The target is transcription elongation factor GreA: MSEQPIYLTREGYQKLLEELEYLRTVRRQEVAKRLNLAMDEGNYDENAEYEAAKIEQAFVEGRIMTLESMLRRAVIIEETTGPKTFVTLGSWVTIQEEGSSTPERYQVVGSAEADPVRGRISNESPLGQALLGRQVGDVITVNAPDGVLRFRILRIE

We start from this minibinder: PTRPQRLYRRLQRKFRLLGLPFPDIDVKKIKTLQELVDVLAAQIERDNAEHGLMNDKELKQALKVLQAGLEEAEAEGDDADDEDDDQ

The two are predicted to dock like this:
Amino acid sequence: MSEQPIYLTREGYQKLLEELEYLRTVRRQEVAKRLNLAMDEGNYDENAEYEAAKIEQAFVEGRIMTLESMLRRAVIIEETTGPKTFVTLGSWVTIQEEGSSTPERYQVVGSAEADPVRGRISNESPLGQALLGRQVGDVITVNAPDGVLRFRILRIE
Amino acid sequence: PTRPQRLYRRLQRKFRLLGLPFPDIDVKKIKTLQELVDVLAAQIERDNAEHGLMNDKELKQALKVLQAGLEEAEAEGDDADDEDDDQ
């Protein structure tokens, strides 16, 4: 198999393992039980509960397959202690927009681990691409249709 | 600018940084933060249904970013809108 590696932090790897275990040992059985109950209640060809349970089963089994693939491909990137010289995958970066008094903190991650609400941005996003390889003190730009956003890197962890 | 106008610009900026499409709506008639987020979410879903701009994961992320922005703005109240620009 010629699959590309998926780069994960140790914490990210552990969270995926925990989700997989939960799906395998809890959710899979819950959905199977739900399907059995729906089949007992009537004509399962047109039973709304049976159809809903089949859809849920597909989501659970699909997620299991995805997690198994990701974990098989995983390469754990160890986080270093102390300040880093350059932004790499897994780095927490503190940046400040030009003209703003409020710094922002982001972690650059692979797209599979992206969670923008928690500050985890994809390395494929405009901001993530602009940050990779940069150093503390660098000014980066993010191009947008209405202008250019400029940031200074204050800290890399 | 009004609180909804400030939130609109903040969300627009965040969507740009994330590479997510952002609708162009008339924010001048929007009176509340909740109304802004409701209008944006509805427009994003309509645009995506019509043009397929985002996959399901991206759409879910976009909607979560709207909600997080609303919660942040509500927590700030009015104390963030009158900082003198004497840097």
């Amino acid at each position: 198999m010629s699959e590309q590696p998926i780069y994960l932090t140790r914490e990210g790897y552990q969270k995926l393992l925990e989700e997989l275990e939960y799906l395998r040992t809890v959710r899979r059985q819950e959905v199977a039980k739900r399907l059995n109950l729906a089949m007992d209640e009537g004509n399962y060809d047109e039973n709304a509960e049976y159809e809903a349970a089949k859809i849920e089963q597909a989501f659970v089994e699909g997620r299991i397959m995805t997690l198994e693939s990701m974990l098989r491909r995983a390469v754990i990137i160890e986080e270093t202690t102390g300040p880093k010289t350059f932004v790499t995958l897994g780095s927490w970066v503190t940046i400040q927009e030009e003209g703003s008094s409020t710094p922002e903190r982001y972690q650059v991650v692979g797209s599979a681990e992206a969670d923008p609400v928690r500050g985890r941005i994809s390395n494929e996003s405009p901001l993530g691409q602009a940050l990779l390889g940069r150093q503390v003190g660098d000014v980066i730009t993010v191009n947008a249709p209405d202008g250019v956003l400029r940031f200074r890197i204050l800290r890399i962890e | 600018p009004t609180r909804p106008q400030r939130l609109y610009r903040r969300l627009q900026r965040k969507f740009r940084l994330l590479g997510l499409p952002f609708p162009d709506i008339d924010v001048k008639k929007i009176k509340t933060l909740q109304e802004l987020v409701d209008v944006l979410a509805a427009q994003i879903e309509r645009d995506n249904a019509e043009h397929g701009l985002m996959n399901d994961k991206e759409l879910k992320q976009a909607l979560k970013v709207l909600q997080a922005g609303l919660e942040e703005a509500e927590a700030e109240g009015d104390d963030a809108d009158d900082e003198d620009d004497d840097q």

Every structure and outcome here is computed, and nothing comes from a binding experiment.

## Phenylalanine at 17

Our first mutant is L17F, in the binder's first helix. Leu17 nestles against the target's Leu127, Val142, Leu149 and Phe151, with a backbone hydrogen bond to Leu127. The mutant is predicted to bind far worse than the start, which remains the incumbent, our best design so far. No reliable complex emerges, perhaps because the ring is too bulky for this hydrophobic pocket.

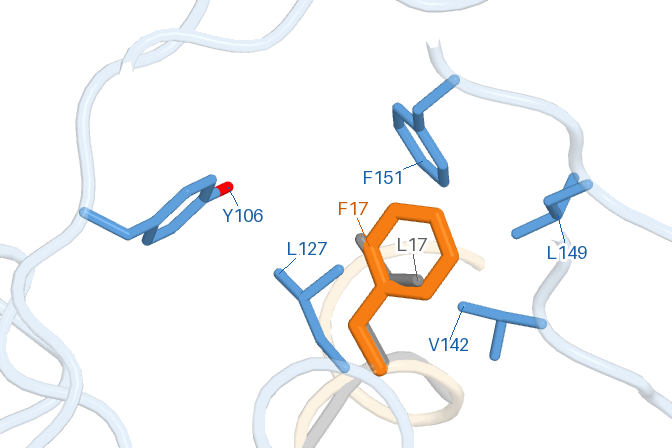
L17F near the target's Leu127, Val142, Leu149 and Phe151, with the old side chain gray, the new one orange and target residues blue. In every panel, a dashed line is a polar contact in that particular model; a bond that most other predictions lack is treated as absent in the text.

## Glycine at 18

Next door, L18G removes a side chain that rests on the target's Pro116 and Ile121. The predicted loss is large, and the binder's placement becomes uncertain. Glycine probably leaves that surface uncovered and may loosen the helix.

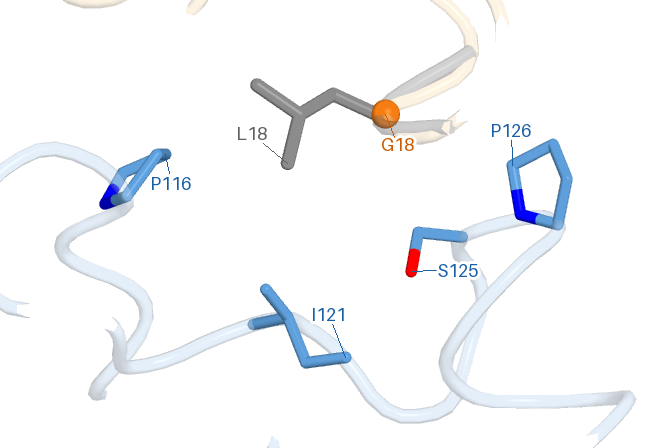
L18G beside the target's Pro116 and Ile121.

## Valine at 68

Now to helix 3, where A68V enlarges an alanine touching the target's Val117. This mutant comes out far behind in the prediction, with no dependable binding arrangement. There may be little room beyond a methyl group.

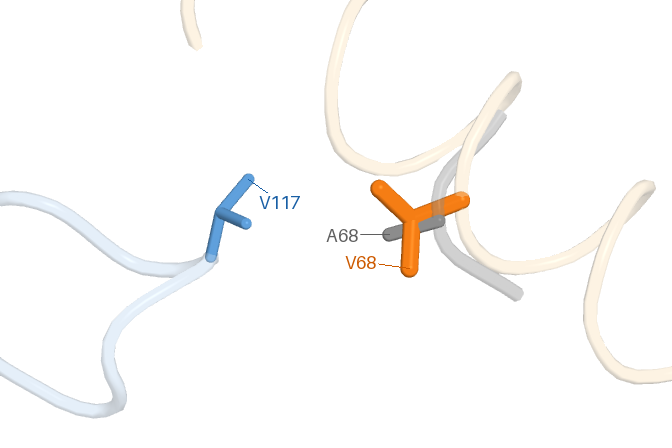
A68V and the target's Val117.

## Lysine at 18

L18K puts a charge where leucine meets the target's Pro116 and Ile121. We expect a much weaker binder. The structure is uncertain, but lysine would plausibly give up water without finding a partner on this nonpolar patch.

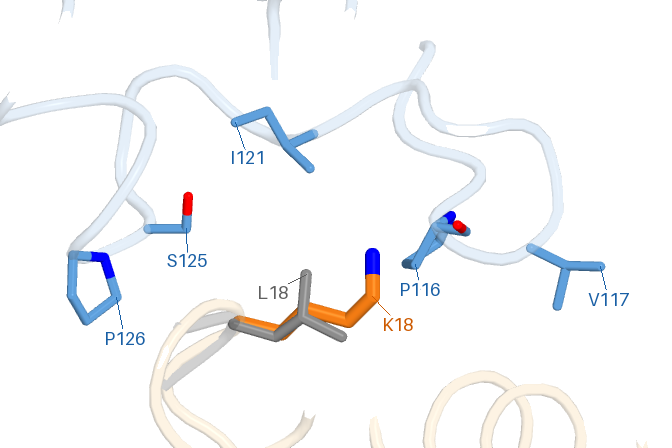
L18K near the target's Pro116, Val117 and Ile121.

## Lysine at 13

Arg13, in helix 1, forms salt bridges with the target's Glu97 and Glu104 and leans on its Phe151. With R13K, predicted binding is essentially unchanged, so the incumbent stays. Lysine keeps the Glu97 bridge, loses Glu104 and Phe151, and touches the target's Leu149, while the binder's Arg9 pairs with the target's Asp146. These changes may roughly cancel.

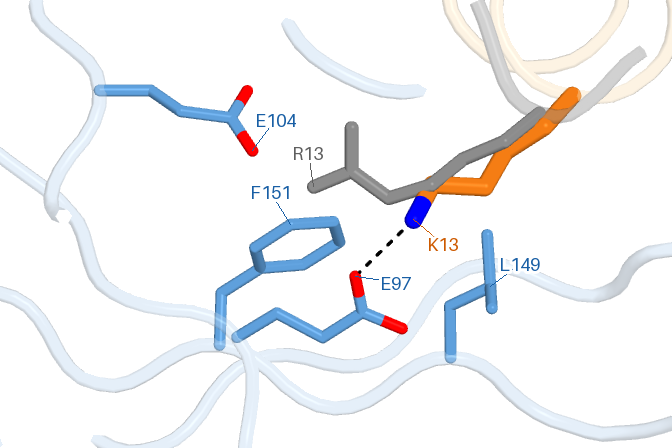
R13K among the target's Glu97, Glu104, Leu149 and Phe151.

## Tyrosine at 13

R13Y exchanges that same salt-bridging arginine for a neutral aromatic residue. The result is a large predicted loss, without a well-defined complex. A ring apparently cannot stand in for positive charge beside the target's glutamates.

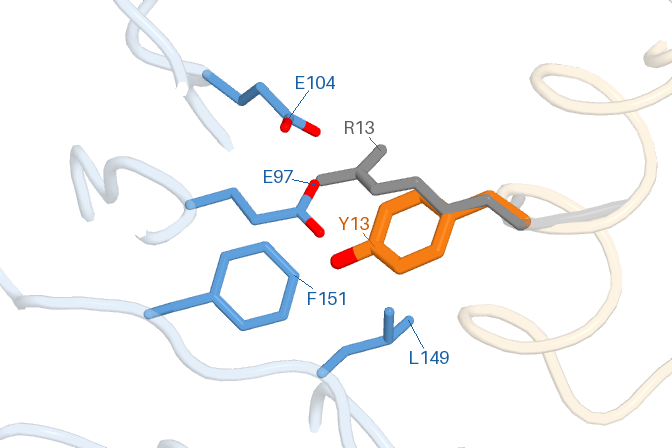
R13Y with the target's Glu97, Glu104 and Phe151.

## Valine at 61

In helix 3, Gln61 lies against the target's Pro116, and Q61V makes it shorter and nonpolar. This mutant is predicted to bind worse, and its position on the target is unclear. The site may prefer a polar group, and valine's branching generally suits helices poorly.

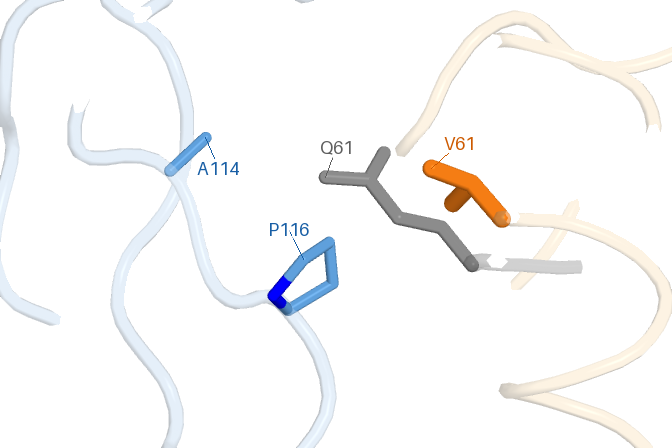
Q61V beside the target's Ala114 and Pro116.

## Glutamate at 61

Q61E keeps the shape of the glutamine touching the target's Pro116 but adds negative charge. It comes out behind in the prediction. We have no trustworthy contacts to inspect, though repulsion from the target's nearby Asp115 is one possibility.

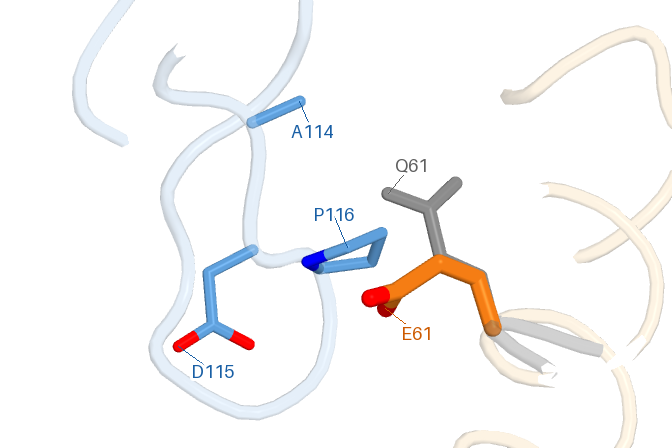
Q61E near the target's Ala114, Asp115 and Pro116.

## Histidine at 87

Q87H changes the binder's last residue, in a loop with no lasting target contact. The prediction is a tie, and we keep glutamine. Histidine finds no steady partner either, which probably explains the indifference.

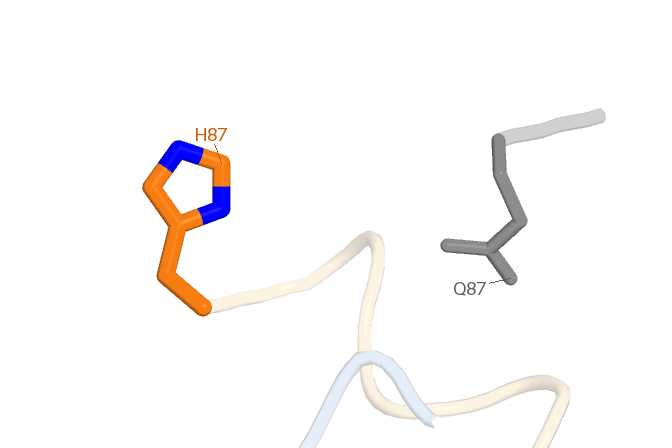
Q87H, with no target residue close enough to draw.

## Phenylalanine at 61

With Q61F, a large ring replaces the amide beside the target's Pro116. This is expected to be a far weaker binder, and no convincing complex appears. Crowding may compound the loss of polarity.

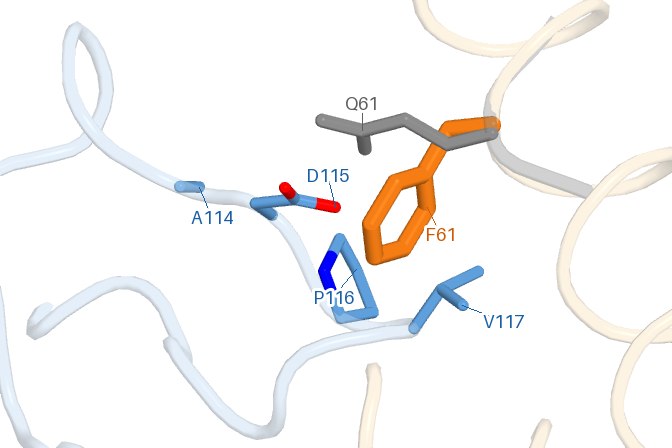
Q61F alongside the target's Ala114, Asp115, Pro116 and Val117.

## Tryptophan at 14

Back in helix 1, K14W replaces a lysine that only grazes the target's Tyr106. The mutant falls far behind in the prediction and cannot be placed reliably. So slight a contact doesn't explain that, although tryptophan may simply not fit.

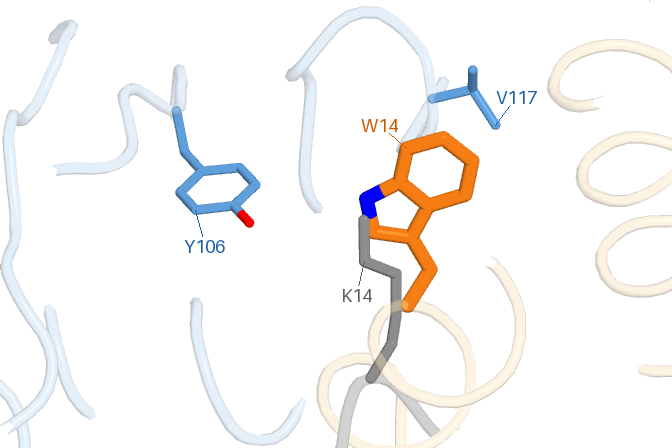
K14W near the target's Tyr106 and Val117.

## Valine at 13

R13V puts a short hydrophobic side chain where arginine reaches the target's Glu97 and Glu104. Predicted binding is far worse, and the geometry is unresolved. Taken with lysine and tyrosine, this suggests the position needs a long, positively charged side chain.

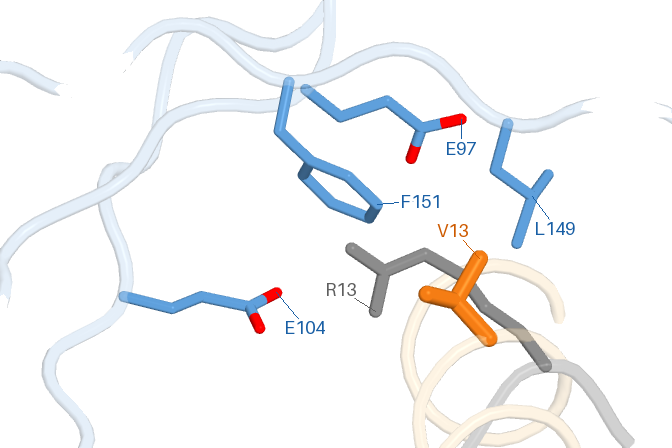
R13V with the target's Glu97, Glu104, Leu149 and Phe151.

## Asparagine at 61

Q61N shortens the side chain on the target's Pro116 by one methylene, keeping the amide. It brings a predicted gain and becomes the incumbent. Asparagine still touches Pro116, so the contacts alone don't tell us why. Given how valine, glutamate and phenylalanine fare, a compact, neutral amide seems to fit best.

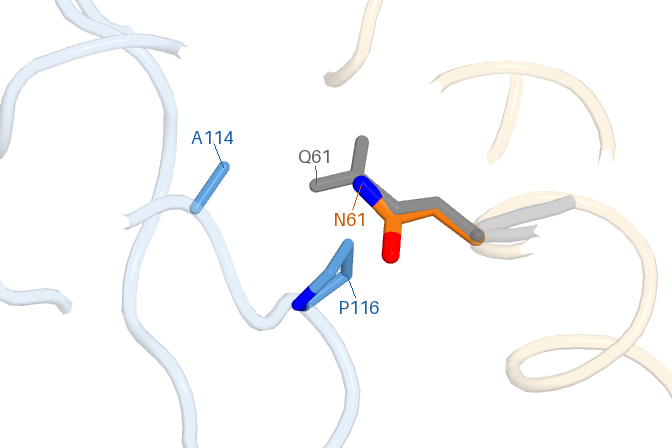
Q61N beside the target's Ala114 and Pro116.

## Phenylalanine at 18

Carrying Asn61 forward, we apply L18F to the leucine covering the target's Pro116 and Ile121. This mutant comes out far ahead in the prediction and takes over as incumbent. Phe18 keeps those partners and also reaches the target's Tyr106, probably filling the hydrophobic patch more completely.

Other contacts shift and may contribute. The binder's Asn61 gains a hydrogen bond to the backbone of the target's Ala114, while the binder's Arg13 leaves the target's Glu104 and Phe151 and meets Leu149.

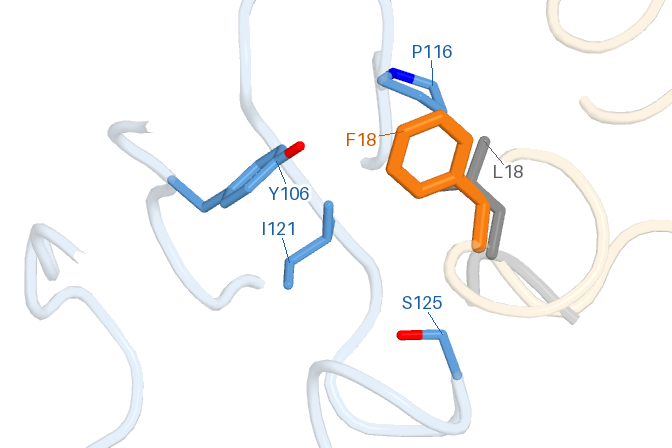
L18F among the target's Tyr106, Pro116 and Ile121.

## Glutamate at 18

F18E substitutes a carboxylate for the ring lying against the target's Tyr106, Pro116 and Ile121. We see a large predicted loss and no settled binding mode, so Phe18 stays. As with lysine, burying a charge here is probably costly.

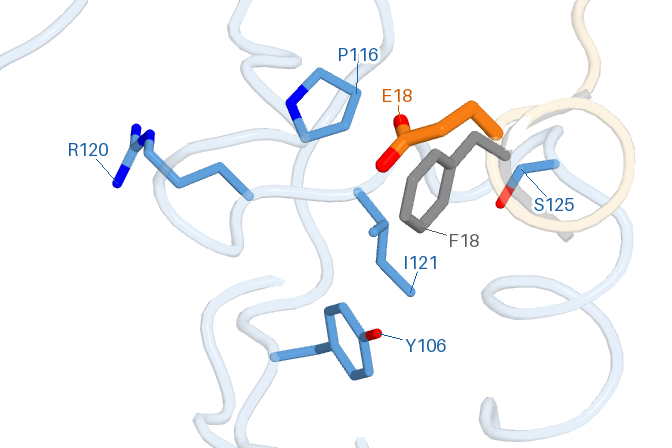
F18E near the target's Tyr106, Pro116, Arg120 and Ile121.

## Leucine at 57

In helix 3, Lys57 lies along the target's Ala112 and Glu113, and the replacement is K57L. It is predicted to bind better, so it joins Asn61 and Phe18 in the incumbent. Leucine retains only the Ala112 contact. A nonpolar side chain may suit that alanine better, though no new contact accounts for the gain.

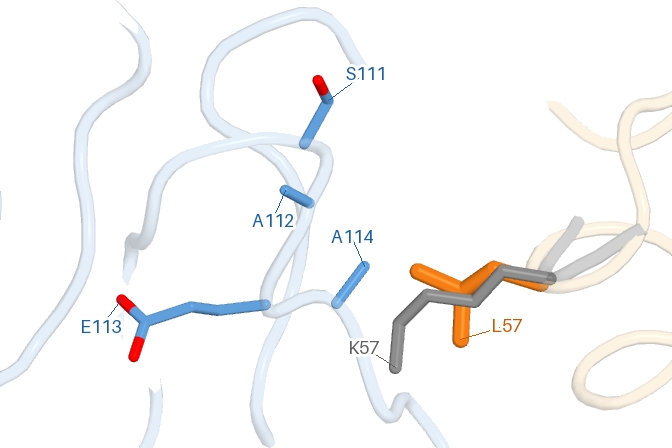
K57L beside the target's Ser111, Ala112, Glu113 and Ala114.

## Aspartate at 64

K64D reverses the charge of a helix 3 lysine that forms a salt bridge with the target's Asp115. The mutant draws level in the prediction, and the incumbent keeps lysine. The bridge disappears, and aspartate merely brushes the target's Val117. That ion pair apparently contributes little, perhaps because water competes for it.

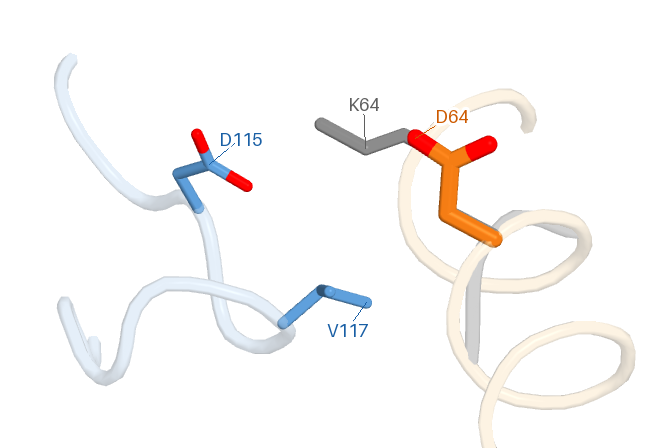
K64D near the target's Asp115 and Val117.

## What GreA wants from a binder

The best design overall is L18F+K57L+Q61N, expected to be a much stronger binder than the start, with a confidently modelled interface.

Here is its sequence: PTRPQRLYRRLQRKFRLFGLPFPDIDVKKIKTLQELVDVLAAQIERDNAEHGLMNDLELKNALKVLQAGLEEAEAEGDDADDEDDDQ

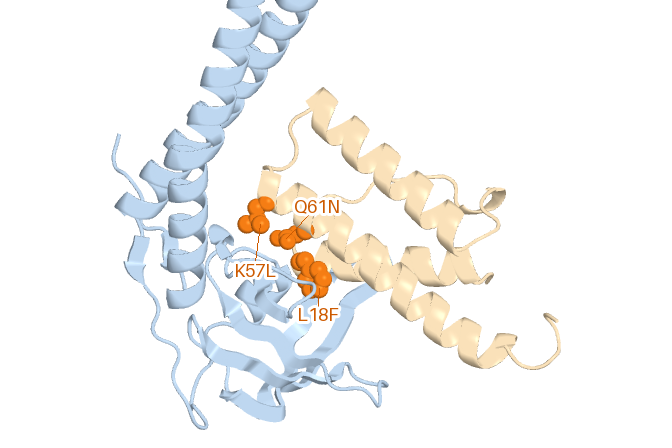
The final complex, with the target pale blue, the binder pale orange and the side chains of L18F+K57L+Q61N as orange spheres.

The predictions favor a hydrophobic core on the binder's first helix. That means leucine at 17, against the target's Leu127, Val142, Leu149 and Phe151, and phenylalanine at 18, across its Tyr106, Pro116 and Ile121. Beside them, binder position 13 does best with arginine or lysine facing the target's Glu97.

Along helix 3, they favor leucine at 57 against the target's Ala112, asparagine at 61 by its Ala114 and Pro116, and a small alanine at 68 against its Val117. Binder positions 64 and 87 tolerate the replacements tried.

They argue against extra bulk at 14, 17 and 68, glycine or either charge at 18, loss of the positive charge at 13, and hydrophobic or acidic side chains at 61. Size has to be judged site by site: the same change from leucine to phenylalanine is a large predicted loss at 17 and a large predicted gain at 18.